Student: The surface this nanobody covers on phosphinothricin N-acetyltransferase from Bacillota spans a helix, the loop after it and several neighbouring loops.

The target sequence is: MRKFRLATEADAGAIAAIYAPYVMTPITFDTEAPTASDFAGRIAELQQTYPFLVAEVDGKIVGYAYAHRFRERAAYQWGAELSIYLVRDYHRRGTGRALYEALLKILKRQGFRMAYGCITVPNPASVALHEKLGFRPVGVLRSAGWKGGAWHDVMWLERRLGAGTGAPTPIVPIGEIGVSDILDAYRED

The starting nanobody is: EVQLVESGGGLVKPGGSLRLSCAASGFPVNKYAMAWFRQAPGKEREFVSAIFPAGDTLYADSVKGRFTISRDNAKNSLYLQMNSLRAEDTAVYYCAAAEIGLGGDFDIYWGQGTLVTVSS

Here is the predicted structure of the unmutated complex.
Amino acid sequence: MRKFRLATEADAGAIAAIYAPYVMTPITFDTEAPTASDFAGRIAELQQTYPFLVAEVDGKIVGYAYAHRFRERAAYQWGAELSIYLVRDYHRRGTGRALYEALLKILKRQGFRMAYGCITVPNPASVALHEKLGFRPVGVLRSAGWKGGAWHDVMWLERRLGAGTGAPTPIVPIGEIGVSDILDAYRED
Amino acid sequence: EVQLVESGGGLVKPGGSLRLSCAASGFPVNKYAMAWFRQAPGKEREFVSAIFPAGDTLYADSVKGRFTISRDNAKNSLYLQMNSLRAEDTAVYYCAAAEIGLGGDFDIYWGQGTLVTVSS
Repeated sequence: MRKFRLATEADAGAIAAIYAPYVMTPITFDTEAPTASDFAGRIAELQQTYPFLVAEVDGKIVGYAYAHRFRERAAYQWGAELSIYLVRDYHRRGTGRALYEALLKILKRQGFRMAYGCITVPNPASVALHEKLGFRPVGVLRSAGWKGGAWHDVMWLERRLGAGTGAPTPIVPIGEIGVSDILDAYRED
Repeated sequence: EVQLVESGGGLVKPGGSLRLSCAASGFPVNKYAMAWFRQAPGKEREFVSAIFPAGDTLYADSVKGRFTISRDNAKNSLYLQMNSLRAEDTAVYYCAAAEIGLGGDFDIYWGQGTLVTVSS
């Protein structure tokens, strides 16, 4: 009964509801909870280029994962930073790994060369997930953010997409690439 | 055995005030991140405000300047003072607690909610 699909703006309310509890934790550095309207705008903007996926179970959205621009300057455009959020009940069911795998396969098909993760640490569950998906730690930015009356460290992780070392091809925007075969492979009855 | 019990909801006119309480048991309120969420009819549950163990607070933009979160460690209770209430504040208000564990894990505990209705 699980399936993955691209998000639509109609998903924004459910996505905001999944995200909101993370605001009371250092897992995210947001100090204000994004609204459903904020997420609708993010979905629309990001999906001009990047995949934004939702996981549905029995018609209910239980998690999402997306990619976004790694850095502003054009030379960075073949790298993407990834984020994932799940409802609490789905943290240990393999849904997060599967959603990230689908996301990584899509990014590779689009022509991206590198995927990046950025995790508030300590967070051994998130670090283990990223390592199982082929990411490796790059380093820790100490005292990177202030939240909840404490300084928090951030770990960056990276994973190479594809094997070539030659010049990159232009990124194919998400709306111009077929992904249904990738997403259908993660359907579970 | 964590329990959160909200009270203080009711009917109030626009521009009025109301104070919500959340009695916590099974843990000390100053050791957890404590928060208020709300859910309006037909809408998803949304974040309202949080207070962290160190005392730092957060507010949703829609309530900044009107709502104040606080706690009383001796009574093991969380409060939400709501001023300048608007029709848009009509919702069921939920108390929430998150144990901020080593390694970034957390569990969220929820109360049953208390209804706030803002209408003429």

How do they meet?

Tutor: The binder's framework and CDR loops gather around target Met24. CDR2 also reaches target Gly148, while CDR3 extends toward target Arg88 and Pro122. Numbering is sequential along each chain and follows no antibody scheme. All structures and binding effects here are computed predictions, not measurements.

Student: Each round is compared with the parent, the best design so far. Does G103D undermine what the starting binder already does well?

Tutor: No, it is predicted to build on it, and becomes the parent. In CDR3, Gly103 only grazes target Pro122, Asn123 and Pro124. Asp103 forms a salt bridge with target Arg92 and a backbone-to-backbone hydrogen bond with target Ala125. Placing a negative charge beside that arginine plausibly explains the gain.

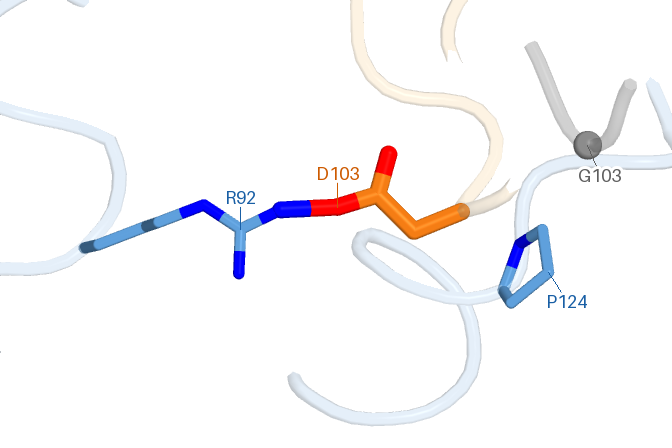
G103D near target Arg92 and Pro124, with the old binder laid onto the new pose, the old side chain gray, the new one orange and target residues blue. These views use one predicted model apiece and draw its polar contacts as dashes; the text goes by what most predictions agree on, which may be fewer bonds.

Student: Is A98V likely to gain or lose affinity?

Tutor: Likely neither; predicted affinity holds, and the parent stays. Alanine and valine at this CDR3 position both rest against target Met24. Binder Phe37 loses contact with target Pro21, and binder Phe52 with target Lys147. The extra bulk seems tolerated without adding anything.

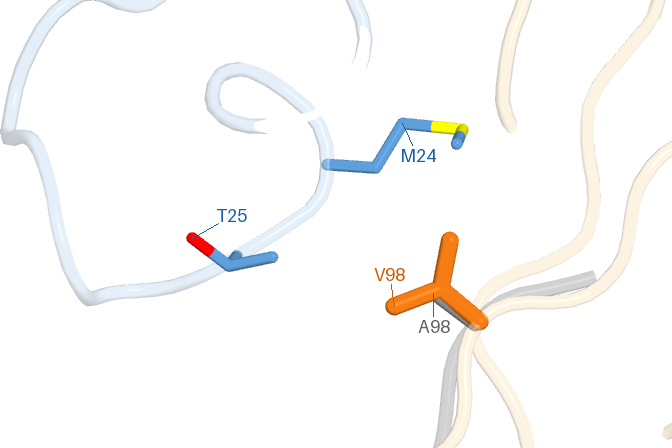
A98V beside target Met24 and Thr25.

Student: What is the verdict on F52L: tighter, looser or the same?

Tutor: Much looser, by prediction, so Phe52 stays. Its ring in CDR2 lies against target Met24, Lys147 and Gly148, spanning separate stretches of the chain. The leucine variant cannot be placed reliably, so its contacts are unknown. Perhaps a smaller, branched side chain cannot cover the same gap.

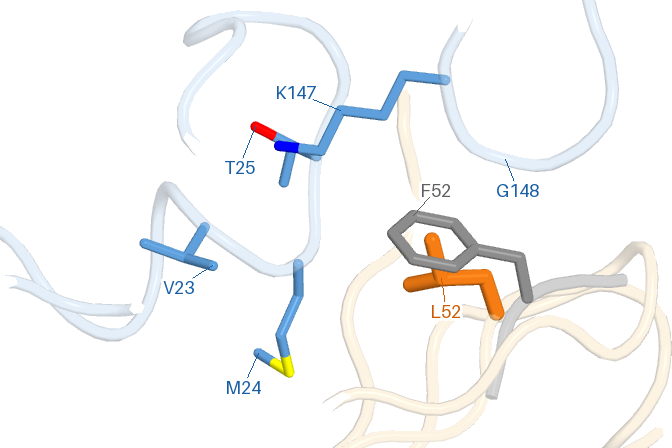
F52L among target Val23, Met24, Thr25, Lys147 and Gly148.

Student: How does L58Y alter the interaction?

Tutor: The modelled interaction is enhanced, and Tyr58 is carried forward. Leu58 in CDR2 touches target Thr31. Tyrosine keeps that contact and adds a hydrogen bond to the backbone of target Gly148, suggesting that the ring packs while holding its hydroxyl within reach of another loop. Binder Phe47 also gains contact with target Glu32, while binder Phe37 leaves target Pro21.

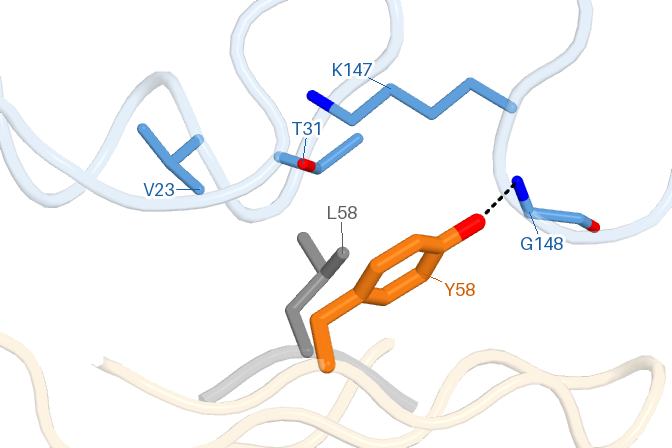
L58Y with target Val23, Thr31, Lys147 and Gly148.

Student: What is the binding consequence of Y58Q?

Tutor: Sharply reduced binding is predicted, so the parent keeps tyrosine. Gln58 still meets target Thr31 but lacks the bond to target Gly148. Binder Phe47 and Asp105 lose their packing against target Glu32 and His91, respectively, although binder Ala54 now touches target Gly149. A flexible amide apparently cannot match tyrosine's reach and rigidity.

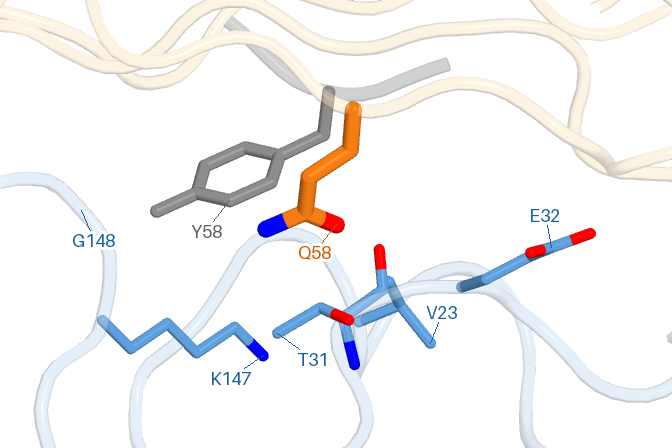
Y58Q with target Val23, Thr31, Glu32, Lys147 and Gly148.

Student: What affinity change is expected for D103Y/G104V?

Tutor: A large predicted decrease, and neither mutation is kept. Tyr103 leans on target Pro124 but gives up the links to target Arg92 and Ala125. Gly104 only skims the target, whereas the Val104 backbone hydrogen-bonds to target Asn123. Binder Ile100 also loses target Thr25. Lost charge or crowding could be responsible; this round cannot separate them.

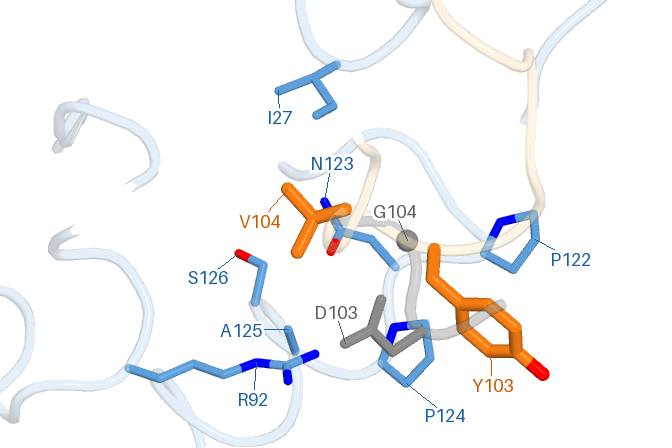
D103Y/G104V near target Ile27, Arg92 and Pro122 through Ser126.

Student: Does G104T/F106D undermine the parent's strengths?

Tutor: Yes, severely in the prediction, so the parent stands. Binder Phe106 nestles among target Pro21, Tyr22, Thr25 and Ile27, its backbone hydrogen-bonded to target Arg88. No dependable arrangement emerges for the variant. Aspartate probably suits that largely nonpolar patch poorly, but threonine may also crowd the place where Gly104 sits.

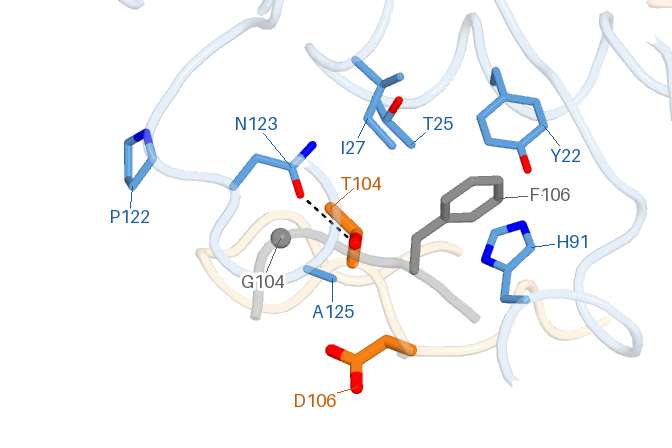
G104T/F106D with target Tyr22, Thr25, Ile27, His91, Pro122, Asn123 and Ala125.

Student: Would A98K/D105V gain or lose affinity?

Tutor: It is expected to lose a great deal, and is set aside. Lys98 keeps alanine's contact with target Met24 and adds target Thr25. Binder Asp105 has a salt bridge to target Arg88 and a hydrogen bond to target His91, whereas Val105 makes no lasting contact. The backbone bonds of binder Asp103 and Phe106 disappear too. Removing the acid is a plausible cause, though the long, charged lysine may share the blame.

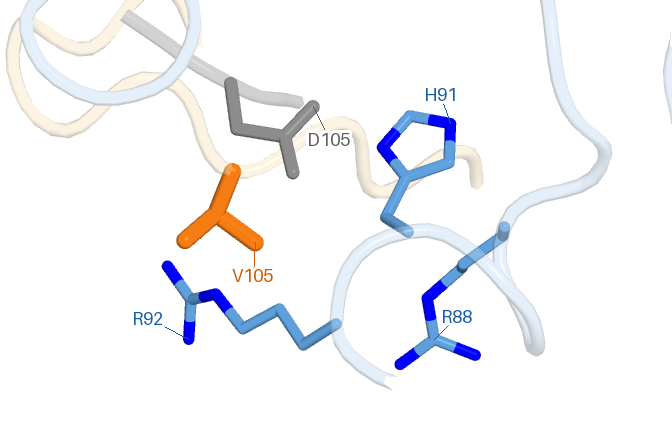
D105V beside target Arg88, His91 and Arg92.

Student: Is Y58E/F106Y tighter, looser or the same?

Tutor: Far looser, as computed, leaving the parent unchanged. Glu58 touches target Thr31 without tyrosine's bond to target Gly148. Tyr106 retains target Thr25 and Ile27 but trades Pro21 and Tyr22 for Pro26, while binder Trp110 picks up target Pro21. Either the missing bond or the altered ring packing could matter.

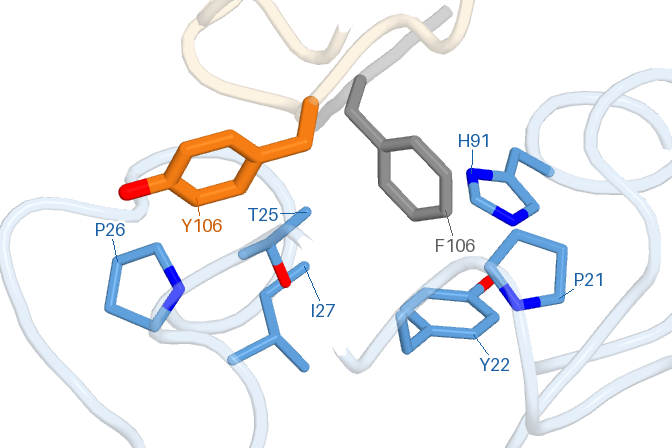
F106Y among target Pro21, Tyr22, Thr25, Pro26, Ile27 and His91.

Student: What does I100M/L102P do to the interaction?

Tutor: The predicted interaction is enhanced, and both CDR3 mutations enter the parent. Ile100 contacts target Thr25, while the longer Met100 also reaches target Pro26. Pro102, like leucine, merely brushes target Pro124, and binder Asp56 gains a hydrogen bond to target Trp146. Broader packing or a stiffer loop might help, but neither mutation is tested alone.

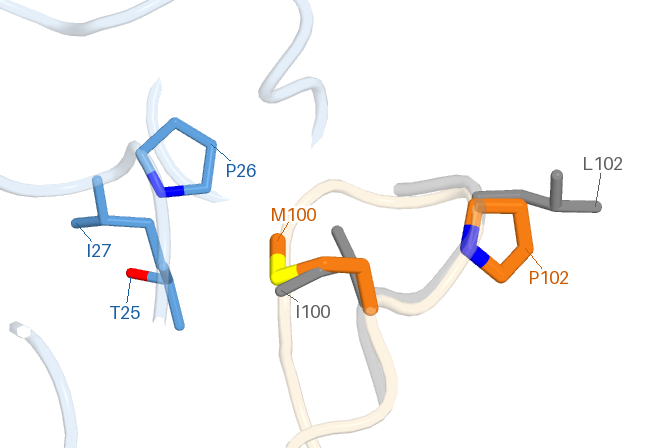
I100M/L102P with target Thr25, Pro26 and Ile27.

Student: How would you sum up D103Y on its own?

Tutor: Reduced binding is predicted, so Asp103 remains. Tyr103 preserves the backbone bond with target Ala125 and adds packing against target Pro124, but binder Asp105 loses its hold on target His91. The salt bridge from Asp103 to target Arg92 is absent in this parent's model, so its loss is no ready explanation. The bulky ring may instead unsettle the neighbouring part of CDR3.

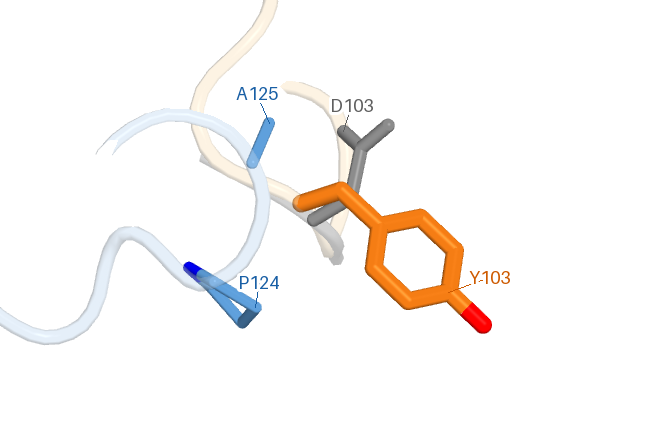
D103Y beside target Pro124 and Ala125.

Student: What change in affinity should we expect from A35R/G104E?

Tutor: A steep computed decrease, and the pair is dropped. In the parent, Ala35 of CDR1 sits against target Met24, and Gly104 lightly touches the target around Asn123. The variant has no trustworthy bound structure. Both mutations put long, charged side chains where tiny ones fit, so either might obstruct binding.

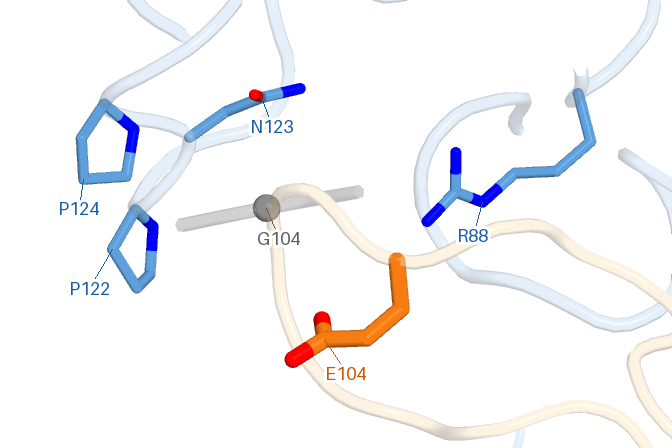
G104E near target Arg88, Pro122, Asn123 and Pro124, with the variant laid onto the parent's pose.

Student: Does Y58L/D103T undermine what the parent does well?

Tutor: Yes, it is predicted to, and the parent is retained. Leu58 keeps target Thr31 but cannot hydrogen-bond to target Gly148. Thr103 hardly meets the target and loses the backbone bond with its Ala125. Hydrogen bonds from binder Asp56 to target Trp146 and binder Asp61 to target Glu32 also go. This agrees with the earlier preference for Tyr58 and Asp103, without showing each one's share.

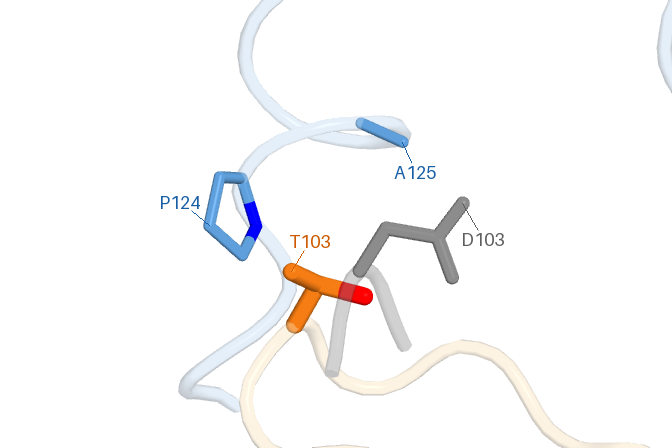
D103T beside target Pro124 and Ala125.

Student: Is Y59Q/I108L likely to gain affinity or lose it?

Tutor: Likely to gain, by prediction, and it becomes the parent. Position 59 in CDR2 only grazes target Glu32 with either side chain, and Leu108 in CDR3 rests on target Pro21 just as isoleucine does. Binder Asp56 loses its bond to target Trp146, and binder Phe106 its contact with target Pro21. The contacts do not explain this improvement.

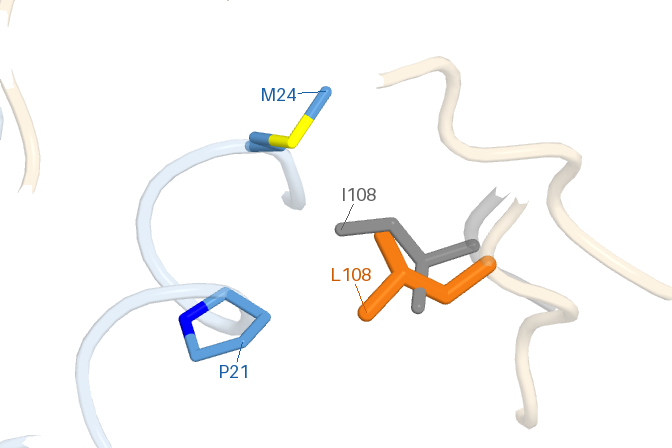
I108L beside target Pro21 and Met24.

Student: And the verdict on A35W/G104I?

Tutor: Much looser in the prediction, so Ala35 and Gly104 stay. The variant finds no convincing position on the target. These replacements are hydrophobic, yet fare poorly like the charged pair. That suggests limited room beside target Met24, near target Asn123, or both.

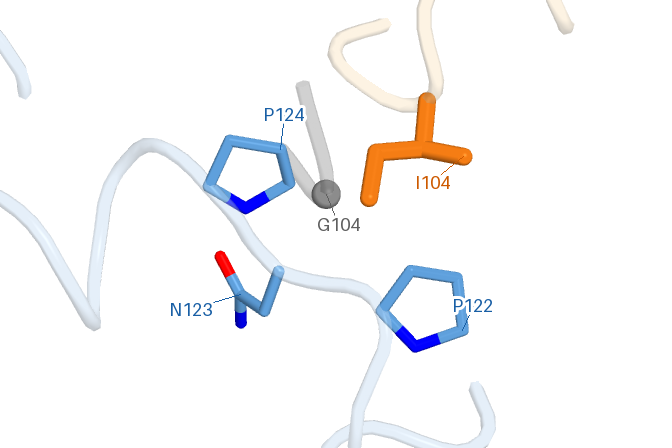
G104I near target Pro122, Asn123 and Pro124, with the variant laid onto the parent's pose.

Student: How does L108R change the interaction?

Tutor: The computed interaction is greatly diminished, and leucine is kept. Leu108 offers a nonpolar surface to target Pro21, while the arginine variant's placement is too uncertain to read. A positive charge may be unwelcome against that proline, especially with target Arg88 nearby.

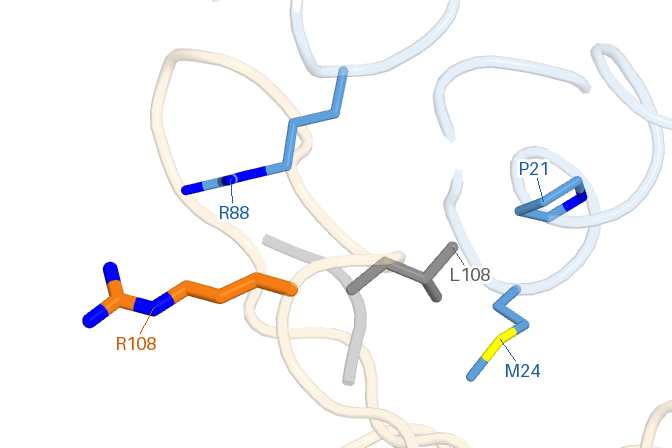
L108R with target Pro21, Met24 and Arg88.

Student: What does A96K/F106Y mean for binding?

Tutor: Strongly reduced binding is expected, so neither is adopted. In the parent, Ala96 touches target Met24, and Phe106 lies against target Tyr22, Thr25 and Ile27. The variant yields no reliable complex. Lysine may crowd the methionine, or tyrosine's hydroxyl may disturb the ring's fit. F106Y again has a partner, so its own effect remains uncertain.

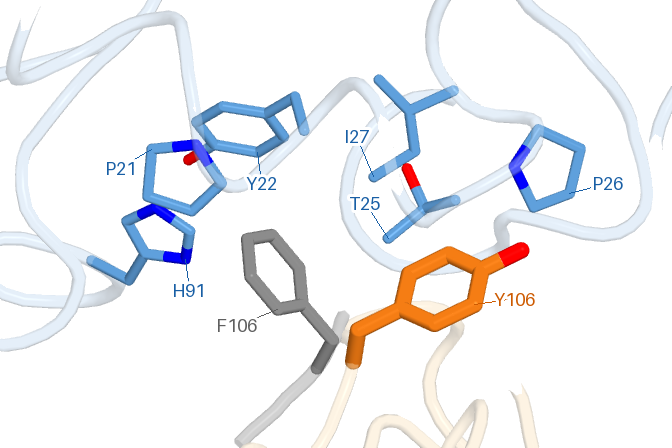
F106Y with target Pro21, Tyr22, Thr25, Pro26, Ile27 and His91.

Student: What is the expected affinity change for A97F?

Tutor: A predicted decrease, and the parent stands. Both Ala97 and Phe97 make only glancing contact with target Met24, so the ring adds no real packing there. Binder Ala96 loses its contact with that methionine, although binder Asp56 gains a hydrogen bond to the backbone of target Gly148. The bulk may distort the base of CDR3.

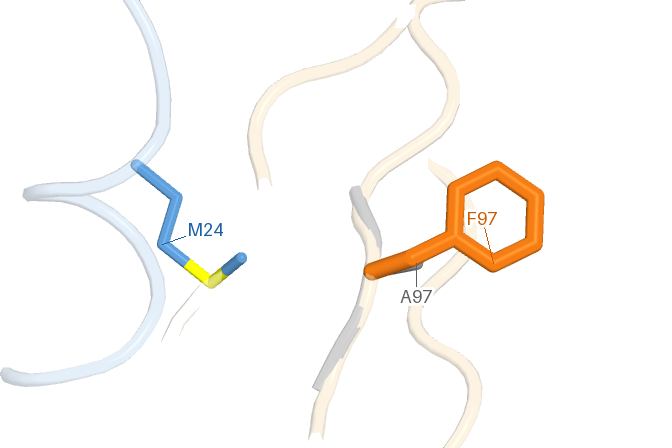
A97F beside target Met24.

Student: Which design comes out best overall?

Tutor: The one carrying L58Y/Y59Q/I100M/L102P/G103D/I108L. It is predicted to bind far better than the start, and its interface is modelled with confidence.

Its sequence is: EVQLVESGGGLVKPGGSLRLSCAASGFPVNKYAMAWFRQAPGKEREFVSAIFPAGDTYQADSVKGRFTISRDNAKNSLYLQMNSLRAEDTAVYYCAAAEMGPDGDFDLYWGQGTLVTVSS

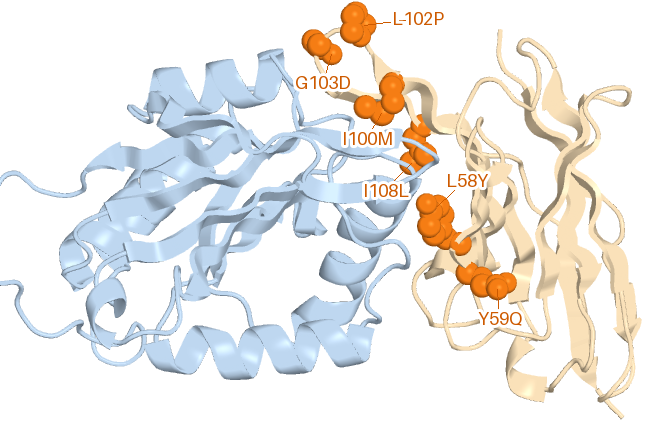
The whole final complex, with the target pale blue, the binder pale orange and side chains that differ from the start as orange spheres.

Student: So what does this target want from a binder?

Tutor: The predictions favor a close-fitting nonpolar centre. Target Met24 is surrounded by binder Phe37, Phe52 and small alanines at 33, 35, 96 and 98. Valine is tolerated at 98, but leucine is a poor substitute for the ring at 52. Alongside, binder Leu108 covers target Pro21, binder Met100 meets target Thr25 and Pro26, and binder Phe106 reaches target Tyr22 and Ile27.

Around that centre, they favor well-placed polar groups. Binder Tyr58 combines packing on target Thr31 with a hydrogen bond to target Gly148. Binder Asp103, Asp105 and Asp107 supply negative charge to the target patch of Arg88, His91 and Arg92.

On the binder, the predictions argue against glutamine or leucine at 58, phenylalanine at 97, tyrosine at 103 and arginine at 108. They also favor keeping 35, 96 and 104 small, avoiding lysine at 98, and preserving Asp105 and Phe106, though that advice rests on paired mutations and is less certain for any single position.